The target is a T9SS type A sorting domain-containing protein from Reichenbachiellaceae.

Target sequence: VTAEDGVTIQDWLVTVTVEAEEVLSTSEEVAWSFYPNPVHDILKVKSLKEVTVYVMDLNGHQVLSAQKGTALELDVSGLGQGVYLLIVQDDKRIVSHKIVKEN

Starting binder, a nanobody (VHH), numbered sequentially along the chain shown: QVQLVEYGGGSVQAGGYLRLSCVASGSTSGIIWTGWYRQAPGKERELVASIFSSGRIDYADSVKGRFTISRDNAKNTVYLQMNSLKPEDTAVYYCAALSLRGPDTPYWGQGTQVTVSS

Predicted complex (target, then binder):
Amino acid sequence: VTAEDGVTIQDWLVTVTVEAEEVLSTSEEVAWSFYPNPVHDILKVKSLKEVTVYVMDLNGHQVLSAQKGTALELDVSGLGQGVYLLIVQDDKRIVSHKIVKEN
Amino acid sequence: QVQLVEYGGGSVQAGGYLRLSCVASGSTSGIIWTGWYRQAPGKERELVASIFSSGRIDYADSVKGRFTISRDNAKNTVYLQMNSLKPEDTAVYYCAALSLRGPDTPYWGQGTQVTVSS
Repeated sequence: VTAEDGVTIQDWLVTVTVEAEEVLSTSEEVAWSFYPNPVHDILKVKSLKEVTVYVMDLNGHQVLSAQKGTALELDVSGLGQGVYLLIVQDDKRIVSHKIVKEN
Repeated sequence: QVQLVEYGGGSVQAGGYLRLSCVASGSTSGIIWTGWYRQAPGKERELVASIFSSGRIDYADSVKGRFTISRDNAKNTVYLQMNSLKPEDTAVYYCAALSLRGPDTPYWGQGTQVTVSS
């Protein structure tokens, strides 16, 4: 597997026919989406199944309280500019996603 | 790169106990999350227990009160103590870890069989 930042095309399935509002954040075969990215104030996470989400900085420190649900709004307005990890976990898997915070 | 090897699987009677170990090697300083999954024949893989680098621990409802996850950073090892085992706990148990600088999905061990006889 050569993957890194979502350039991998391993299919995890998908021929994703992309809808504008979700498309740009869709990753391989996951049942969730997050937007916008880059984000200024509120990052939305939508999922078919309940997920727990965490936001961490690149040193591995959690920077927001964990949240759980199928339609989440994460207030990142207090975070400094930069790259963060959005960790999304359900009962079957856990995936990290890079997100960019901008002022 | 991170490599994970599970130890401690085996066969035990119902009501017994086992302790699994997940030993990580390679670029281990970037690990932010380690989890134990299990997969029984004919079922989908499910998360059993996990621990974040922050110390946050989560358990599946089916194992709460019976299983305990812990971490020894000096040995790069995460343990799963499994008490009061039931035949329903029979599965292959896999260790998984996420790294800050690794792929978006976890690294996986090869798995260790746990069999609980009635």

Every structure and every binding outcome here is computed by a model; none of it is a laboratory result.

## Trial 1

We begin with two mutations, Phe52 to Trp and Asp104 to Leu. Phe52 sits in CDR2, the second binding loop, and packs against the target's Tyr54 and Met56. Asp104, in CDR3, shares backbone hydrogen bonds with the target's Ser96, packs on it, and forms a salt bridge with the target's Lys98.

According to the prediction, the double variant binds the target about as well as the current lead, so the starting design stays. Trp52 keeps both contacts and adds the target's Ile87 and Ile94. Leu104 keeps the backbone bonds but cannot pair with Lys98. Perhaps the larger aromatic surface offsets the lost charge pair.

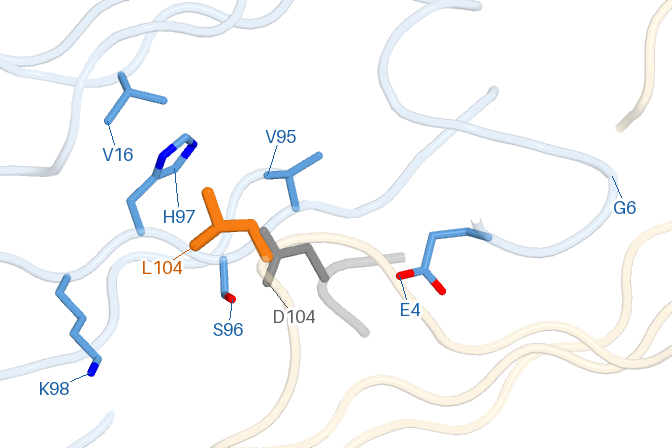
Asp104 to Leu, with the old side chain in gray, the new one in orange and the target's residues, including Ser96 and Lys98, in blue. Here and below, any dashes link polar atoms that lie close in one sampled model; a bond that most other predictions lack is treated as absent in the text.

## Trial 2

The same two positions change again: Phe52 to Leu and Asp104 to Gly. The old residues are those we just met, Phe52 on the target's Tyr54 and Met56, Asp104 on Ser96 and Lys98.

Predicted interface for Phe52 to Leu with Asp104 to Gly: likely better than that of the current lead. Both mutations are carried forward. Leu52 packs on Tyr54 alone, and Gly104 keeps one backbone-to-backbone hydrogen bond with Ser96 while the salt bridge disappears. Elsewhere, the binder's Trp33 now hydrogen-bonds the target's Gln89, and its Ser54 bonds Gln62. Those new polar contacts may outweigh the lost charge pair, but the two mutations can't be separated.

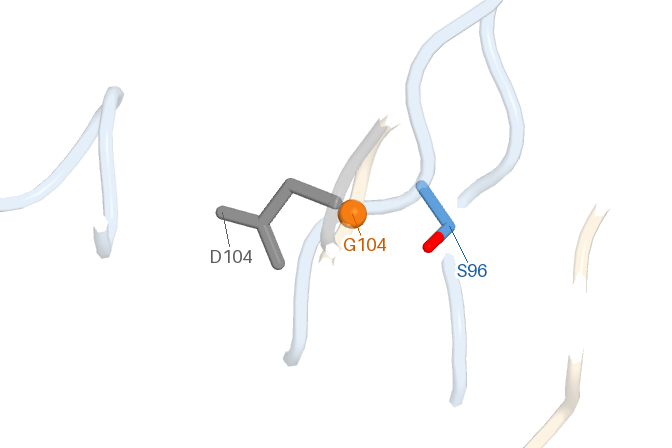
Asp104 to Gly beside the target's Ser96, with the old binder laid onto the new pose.

## Trial 3

Four mutations arrive together: Leu52 to Asp, Ser53 to Gly, Arg101 to Leu and Gly104 to Pro. In the current lead, Leu52 packs on the target's Tyr54, Ser53 hydrogen-bonds the backbone of Gly60, Arg101 only grazes Leu58, and Gly104 holds its backbone bond to Ser96.

Predicted affinity for the quadruple variant: a large decline from the current lead, which stays. The model settles on no trustworthy placement, so there are no new contacts to read. One plausible contributor is proline, whose backbone has less capacity for hydrogen bonding than glycine's, at a position that relies on exactly that.

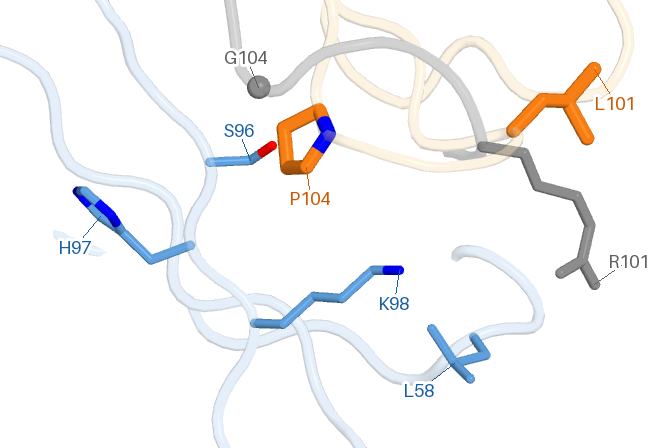
Gly104 to Pro and Arg101 to Leu, laid onto the earlier design's pose, near the target's Leu58, Ser96, His97 and Lys98.

## Trial 4

Now CDR3 alone, with Leu98 to Met and Pro103 to Ile. Leu98 packs on the target's Ile94. Pro103 has no steady contact with the target.

The predicted effect of Leu98 to Met with Pro103 to Ile on binding is detrimental, and the current lead stays. Yet the contacts look richer: Met98 reaches the target's Ile94, Val95 and Ser96, Ile103 packs on Lys98, and Gly104 gains a further backbone bond to Ser96. The contacts don't explain this result.

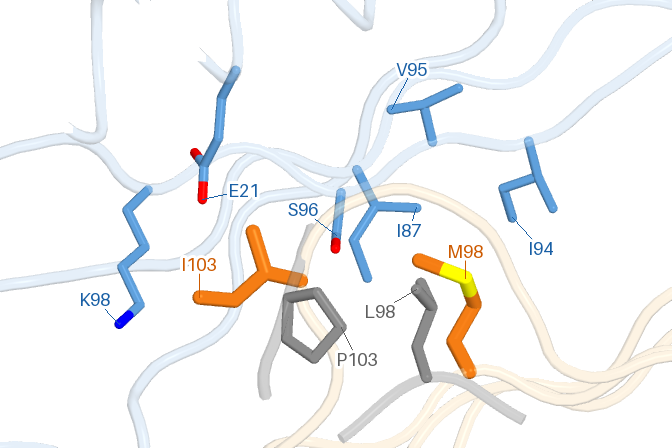
Leu98 to Met and Pro103 to Ile, near the target's Ile94, Val95, Ser96 and Lys98.

## Trial 5

Next come Leu100 to Asn and Arg101 to Pro, neighbors in CDR3. Leu100 packs on the target's Leu58 and Asn59, while Arg101 just brushes Leu58.

Under Leu100 to Asn with Arg101 to Pro, predicted affinity for the target goes down sharply, and the current lead stays. No reliable pose emerges. A likely factor is that asparagine is polar, and so a poor substitute for leucine against the target's greasy Leu58.

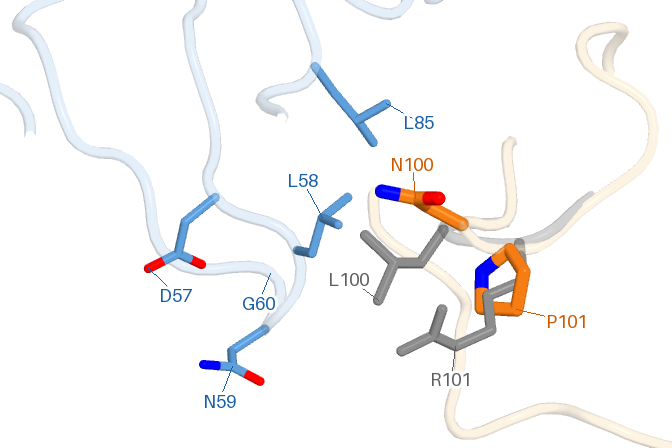
Leu100 to Asn and Arg101 to Pro, laid onto the earlier design's pose, near the target's Leu58 and Asn59.

## Trial 6

Here the mutations are Ser54 to Ala in CDR2 and Leu100 to Gln in CDR3. Ser54 hydrogen-bonds the target's Gln62, and Leu100 again packs on Leu58 and Asn59.

Ser54 to Ala with Leu100 to Gln is, by prediction, a heavy loss for binding. The current lead stays, and once more the model offers no dependable placement. Alanine's side chain cannot hydrogen-bond Gln62, which may contribute, though the pair is not split.

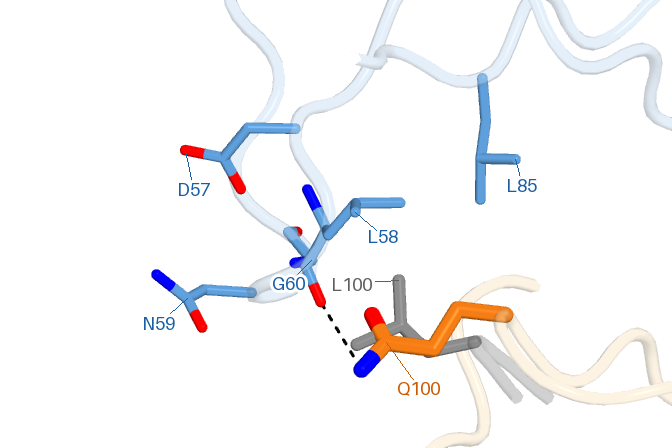
Leu100 to Gln, near the target's Leu58, Asn59 and Leu85.

## Trial 7

Three mutations this time: Trp33 to Tyr, Arg56 to Thr and Arg101 to Leu. Trp33, in CDR1, hydrogen-bonds the target's Gln89 and packs on Ile94. Arg56, in CDR2, packs on Tyr54 and Ala66. Arg101 barely meets Leu58.

According to the prediction, the triple variant binds the target far better than the current lead, and all three mutations are carried forward. Tyr33 keeps the bond to Gln89 and packs on both Gln89 and Ile94. Thr56 hydrogen-bonds Gln62, and the binder's Asp58 now bonds Gln89. Leu101 has no steady contact, and Leu100 loses Asn59. Tyrosine, both aromatic and polar, plausibly suits a site that pairs Gln89 with Ile94, but the credit is shared.

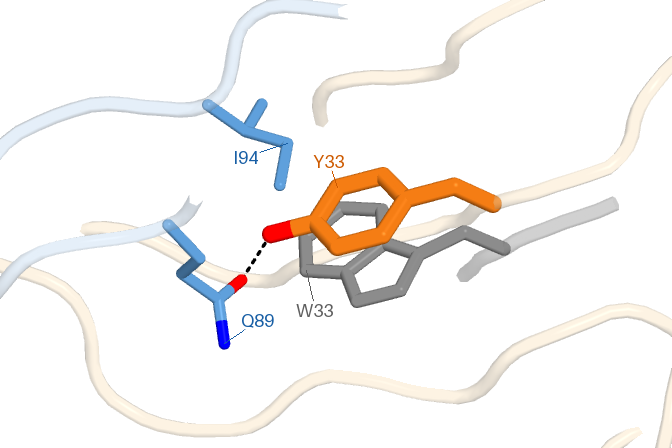
Trp33 to Tyr, near the target's Gln89 and Ile94.

## Trial 8

The mutations are Ile32 to Val, Leu100 to Val and Gly102 to Arg. Ile32, in CDR1, packs on the target's Met56; Leu100 packs on Leu58; Gly102 touches nothing steadily.

Predicted interface for this triple variant: likely far worse than that of the current lead, which stays. The whole binder sits differently. Val32 now packs on the target's Ile87 and Ser96 and makes a backbone bond to Ser96, Val100 moves to Ile94, and Arg102 finds no steady partner. With the pose shifted, the contacts don't show which mutation matters.

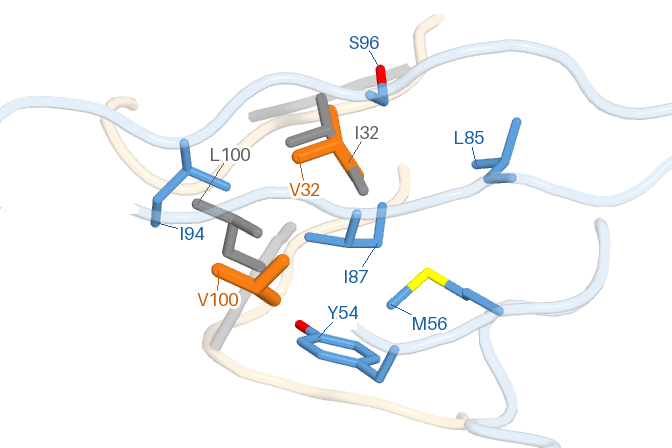
Ile32 to Val and Leu100 to Val, with the old binder laid onto the new pose, near the target's Met56, Ile87, Ile94 and Ser96.

## Trial 9

Leu100 to Val returns, now with Thr105 to Asn. Leu100 packs on the target's Leu58, and Thr105 has no steady contact.

Predicted affinity for Leu100 to Val with Thr105 to Asn: no real departure from the current lead, which stays. Val100 packs on Leu58 and also Leu85, while Asn105 merely grazes Val95. The binder's Ile32 and Leu98 both pick up Ile87. Valine is smaller than leucine but still hydrophobic, which probably keeps it at home beside Leu58.

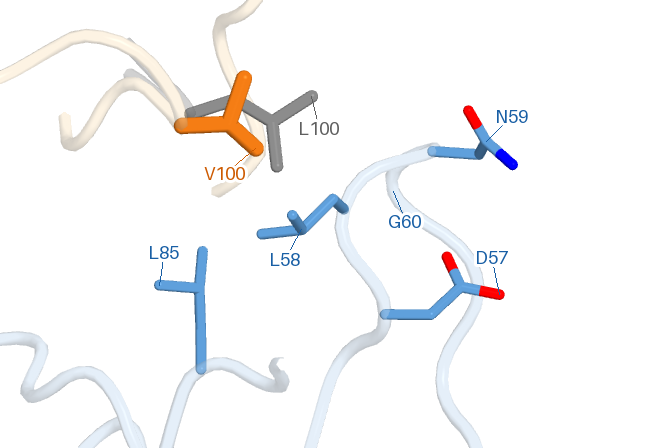
Leu100 to Val, near the target's Leu58 and Leu85.

## Trial 10

Four mutations span CDR1 and CDR2: Ile32 to Val, Tyr33 to Val, Ser54 to Tyr and Thr56 to His. Ile32 packs on the target's Met56, Tyr33 bonds and packs on Gln89 and packs on Ile94, and Ser54 and Thr56 both hydrogen-bond Gln62.

The predicted effect of this quadruple variant on binding is strongly detrimental, and the current lead stays. Val32 keeps Met56. Val33 packs on Ile87 and Ile94 but loses Gln89. The binder's new Tyr54 packs on the target's Gly60 and His61 and bonds His61, while His56 packs on the target's Tyr54. Valine's side chain cannot hydrogen-bond Gln89, a likely part of the cost.

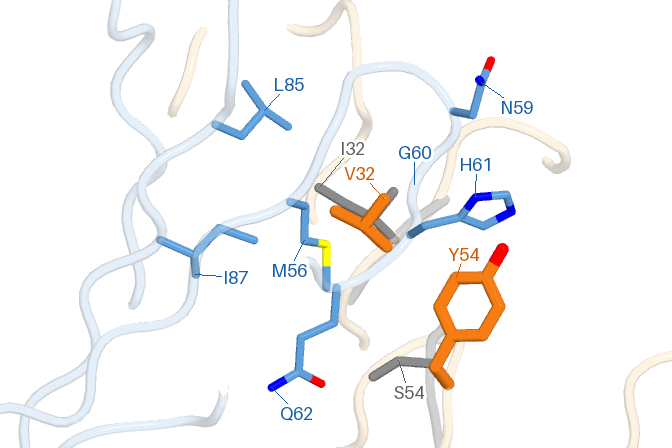
Ser54 to Tyr and Ile32 to Val, near the target's Met56, Gly60, His61 and Gln62.

## Trial 11

The next set is Thr56 to Leu, Pro103 to Arg and Pro106 to Leu. Thr56 hydrogen-bonds the target's Gln62, Pro103 has no steady contact, and Pro106 packs on Ile94.

Under this triple variant, predicted affinity for the target drops steeply. The current lead stays, and no believable pose is available. Leucine's side chain cannot hydrogen-bond Gln62, which may be one part of the problem.

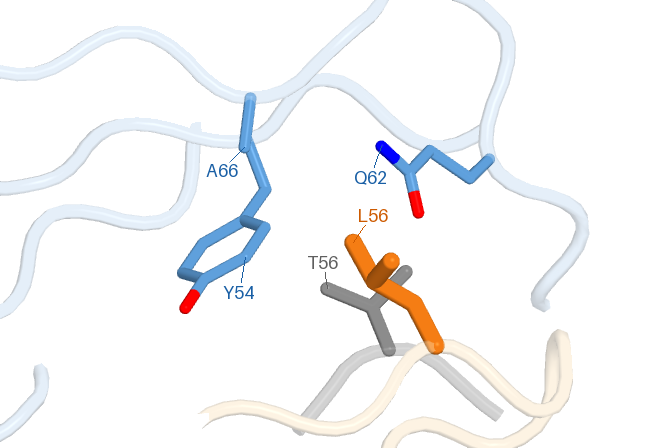
Thr56 to Leu, near the target's Tyr54, Gln62 and Ala66.

## Trial 12

Asp58 to Phe is paired with Pro103 to Ile. Asp58, in CDR2, hydrogen-bonds the target's Gln89; Pro103 remains without a steady contact.

Asp58 to Phe with Pro103 to Ile is predicted to be roughly binding-neutral, so the current lead stays. Phe58 only skims Thr52, Tyr54 and Gln89. Ile103 packs on Leu85, Ser96 and His97, the binder's Ile32 and Leu98 reach Ile87, and Gly104 adds a backbone bond to Ser96. The new packing may balance the lost bond to Gln89.

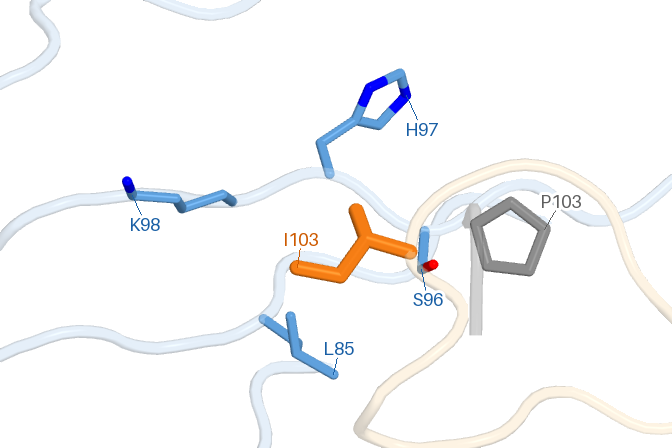
Pro103 to Ile, near the target's Leu85, Ser96, His97 and Lys98.

## Trial 13

Four mutations: Leu52 to Phe, Thr56 to Ser, Pro103 to Ile and Thr105 to Tyr. Leu52 packs on the target's Tyr54, Thr56 bonds Gln62, and neither Pro103 nor Thr105 has a steady contact.

According to the prediction, the quadruple variant binds the target worse than the current lead, which stays. Phe52 packs on Tyr54, Met56 and Ile87, Ser56 keeps its bond to Gln62, Ile103 packs on Leu85, Ser96, His97 and Lys98, and Tyr105 packs on Val95. The binder's Asp58 loses Gln89, but with so much packing gained, the contacts alone don't account for the decline.

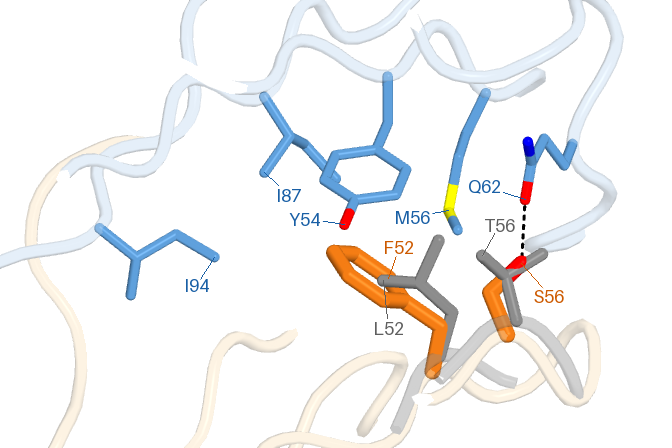
Leu52 to Phe and Thr56 to Ser, near the target's Tyr54, Met56, Gln62 and Ile87.

## Trial 14

Two mutations shrink side chains: Asp58 to Gly and Pro106 to Ala. Asp58 hydrogen-bonds the target's Gln89, and Pro106 packs on Ile94.

Predicted interface for Asp58 to Gly with Pro106 to Ala: likely worse than that of the current lead, which stays. Gly58 touches nothing steadily, and Ala106 just grazes Ile94. Ile32 does gain Ile87, and Arg45 bonds the backbone of Lys92. The smaller side chains probably give up more than these gains return.

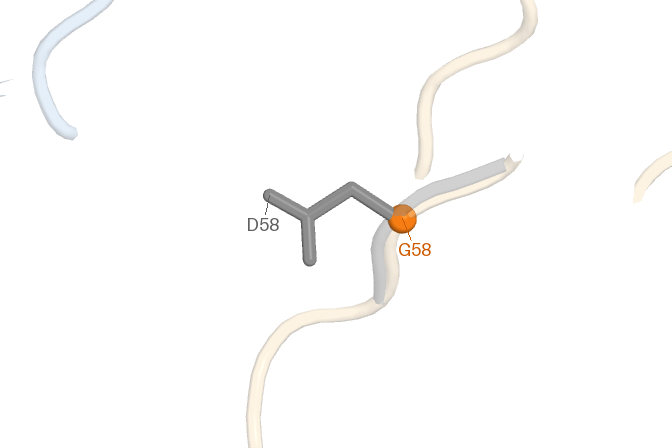
Asp58 to Gly, with the old binder laid onto the new pose and no target residue close enough to be drawn.

## Trial 15

CDR3 takes four mutations: Leu100 to Val, Gly102 to Arg, Pro103 to Ile and Thr105 to Asn. Only Leu100 has a steady contact beforehand, packing on the target's Leu58.

Predicted affinity for this quadruple variant: an improvement over the current lead, and all four mutations are carried forward. Val100 packs on Leu58 and Leu85, and Ile103 on Leu85, His97 and Lys98. Arg102 grazes Ser96, and Asn105 grazes Val95. Since Leu100 to Val with Thr105 to Asn was about neutral on this same lead, the gain seems to depend on adding Arg102 and Ile103, perhaps through the isoleucine's hydrophobic packing.

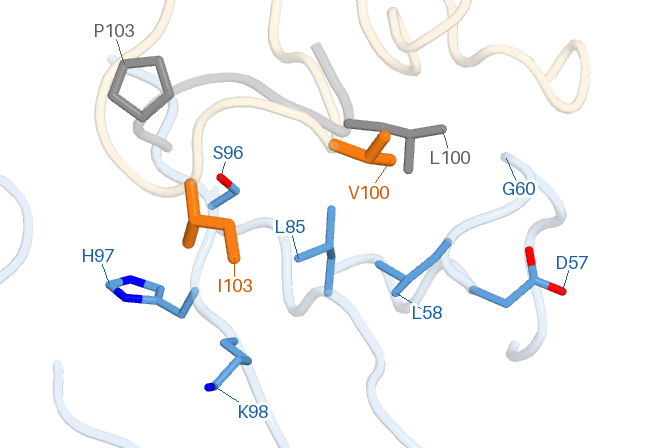
Leu100 to Val and Pro103 to Ile, near the target's Leu58, Leu85, His97 and Lys98.

## Trial 16

Tyr33 to Gly comes with Asp58 to Glu. Tyr33 bonds the target's Gln89 and packs on it and Ile94; Asp58 also bonds Gln89.

The predicted effect of Tyr33 to Gly with Asp58 to Glu on binding is severely detrimental, and the current lead stays. Gly33 makes no steady contact, Glu58 bonds the target's Tyr54 instead of Gln89, and Val100 loses Leu58 and Leu85. Glycine has no side chain to replace the tyrosine's contacts, a likely share of the loss.

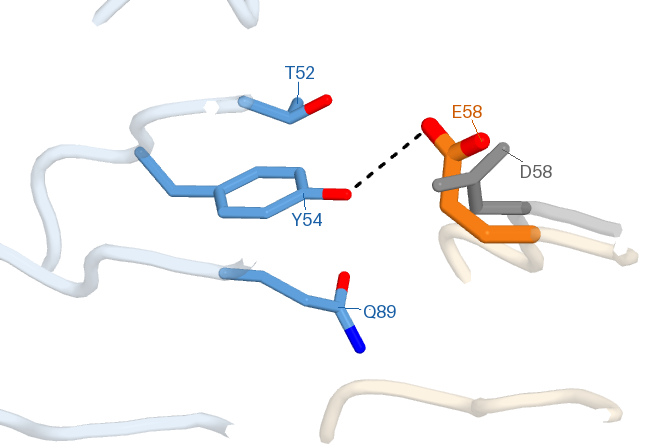
Asp58 to Glu, near the target's Thr52, Tyr54 and Gln89.

## Trial 17

The mutations are Tyr33 to His, Asp58 to Ser, Leu98 to Arg and Gly104 to Pro. Tyr33 and Asp58 both bond the target's Gln89, Leu98 packs on Ile87, Ile94 and Ser96, and Gly104 makes backbone bonds to Ser96.

Under this quadruple variant, predicted affinity for the target falls a long way. The current lead stays, and the model finds no convincing pose. Arginine's positive charge is probably unwelcome between Ile87 and Ile94, though four changes arrive at once.

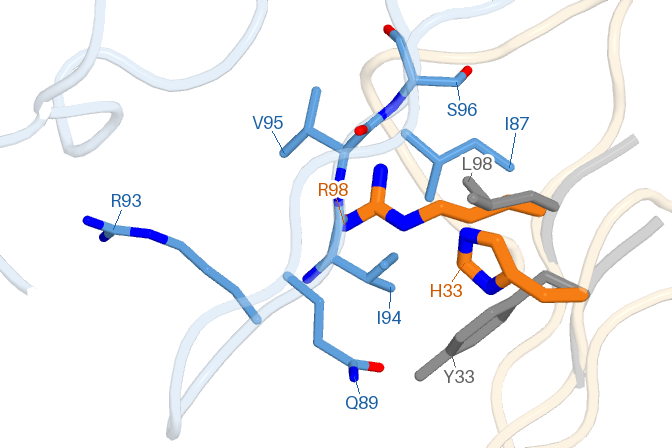
Leu98 to Arg and Tyr33 to His, laid onto the earlier design's pose, near the target's Ile87, Gln89, Ile94 and Ser96.

## Where the lead ends up

The best design overall is the one from trial 15, predicted to bind far better than the starting nanobody.

Final binder sequence: QVQLVEYGGGSVQAGGYLRLSCVASGSTSGIIYTGWYRQAPGKERELVASILSSGTIDYADSVKGRFTISRDNAKNTVYLQMNSLKPEDTAVYYCAALSVLRIGNPYWGQGTQVTVSS

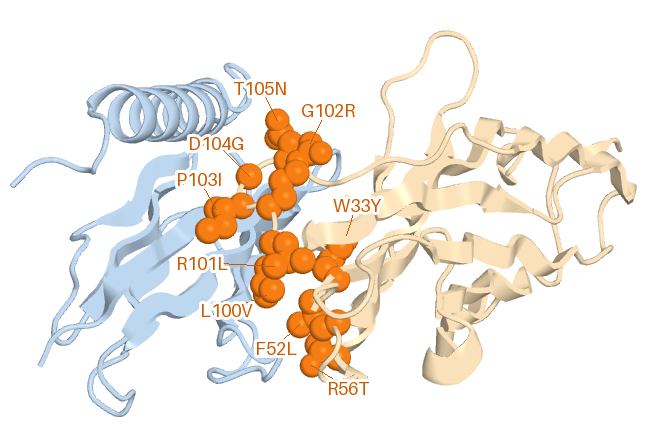
The whole final complex, with the target in pale blue, the binder in pale orange and the side chains that differ from the start as orange spheres.

## What this target wants from a binder

The predictions favor hydrophobic side chains in CDR3 against the target's greasy patches: leucine at 98 for Ile87 and Ile94, and leucine or valine at 100 for Leu58 and Leu85. Polar replacements at 100 and arginine at 98 appear only in variants that fare far worse. Isoleucine at 103 packs well, but its outcomes vary with its partners. Proline at 106 packs on Ile94, and both variants that replace it do worse, always in company.

At 104, glycine with its backbone bonds to Ser96 is favored, and proline is best avoided; both variants carrying it collapse. At 33, tyrosine serves Gln89 and Ile94 together, while valine, glycine and histidine all sit in much weaker variants. In CDR2, small polar residues at 53, 54 and 56 suit Gly60 and Gln62, and leucine at 52 suits Tyr54 and Met56. Aspartate at 58 bonds Gln89, though phenylalanine there came out neutral alongside Ile103.

Framework residues Glu44, which pairs with Lys92, and Leu47, which bonds the backbone of Asp91, were never varied, so their importance is only implied. And more contacts do not guarantee a better prediction: trials 4 and 13 both gain packing and still fall behind.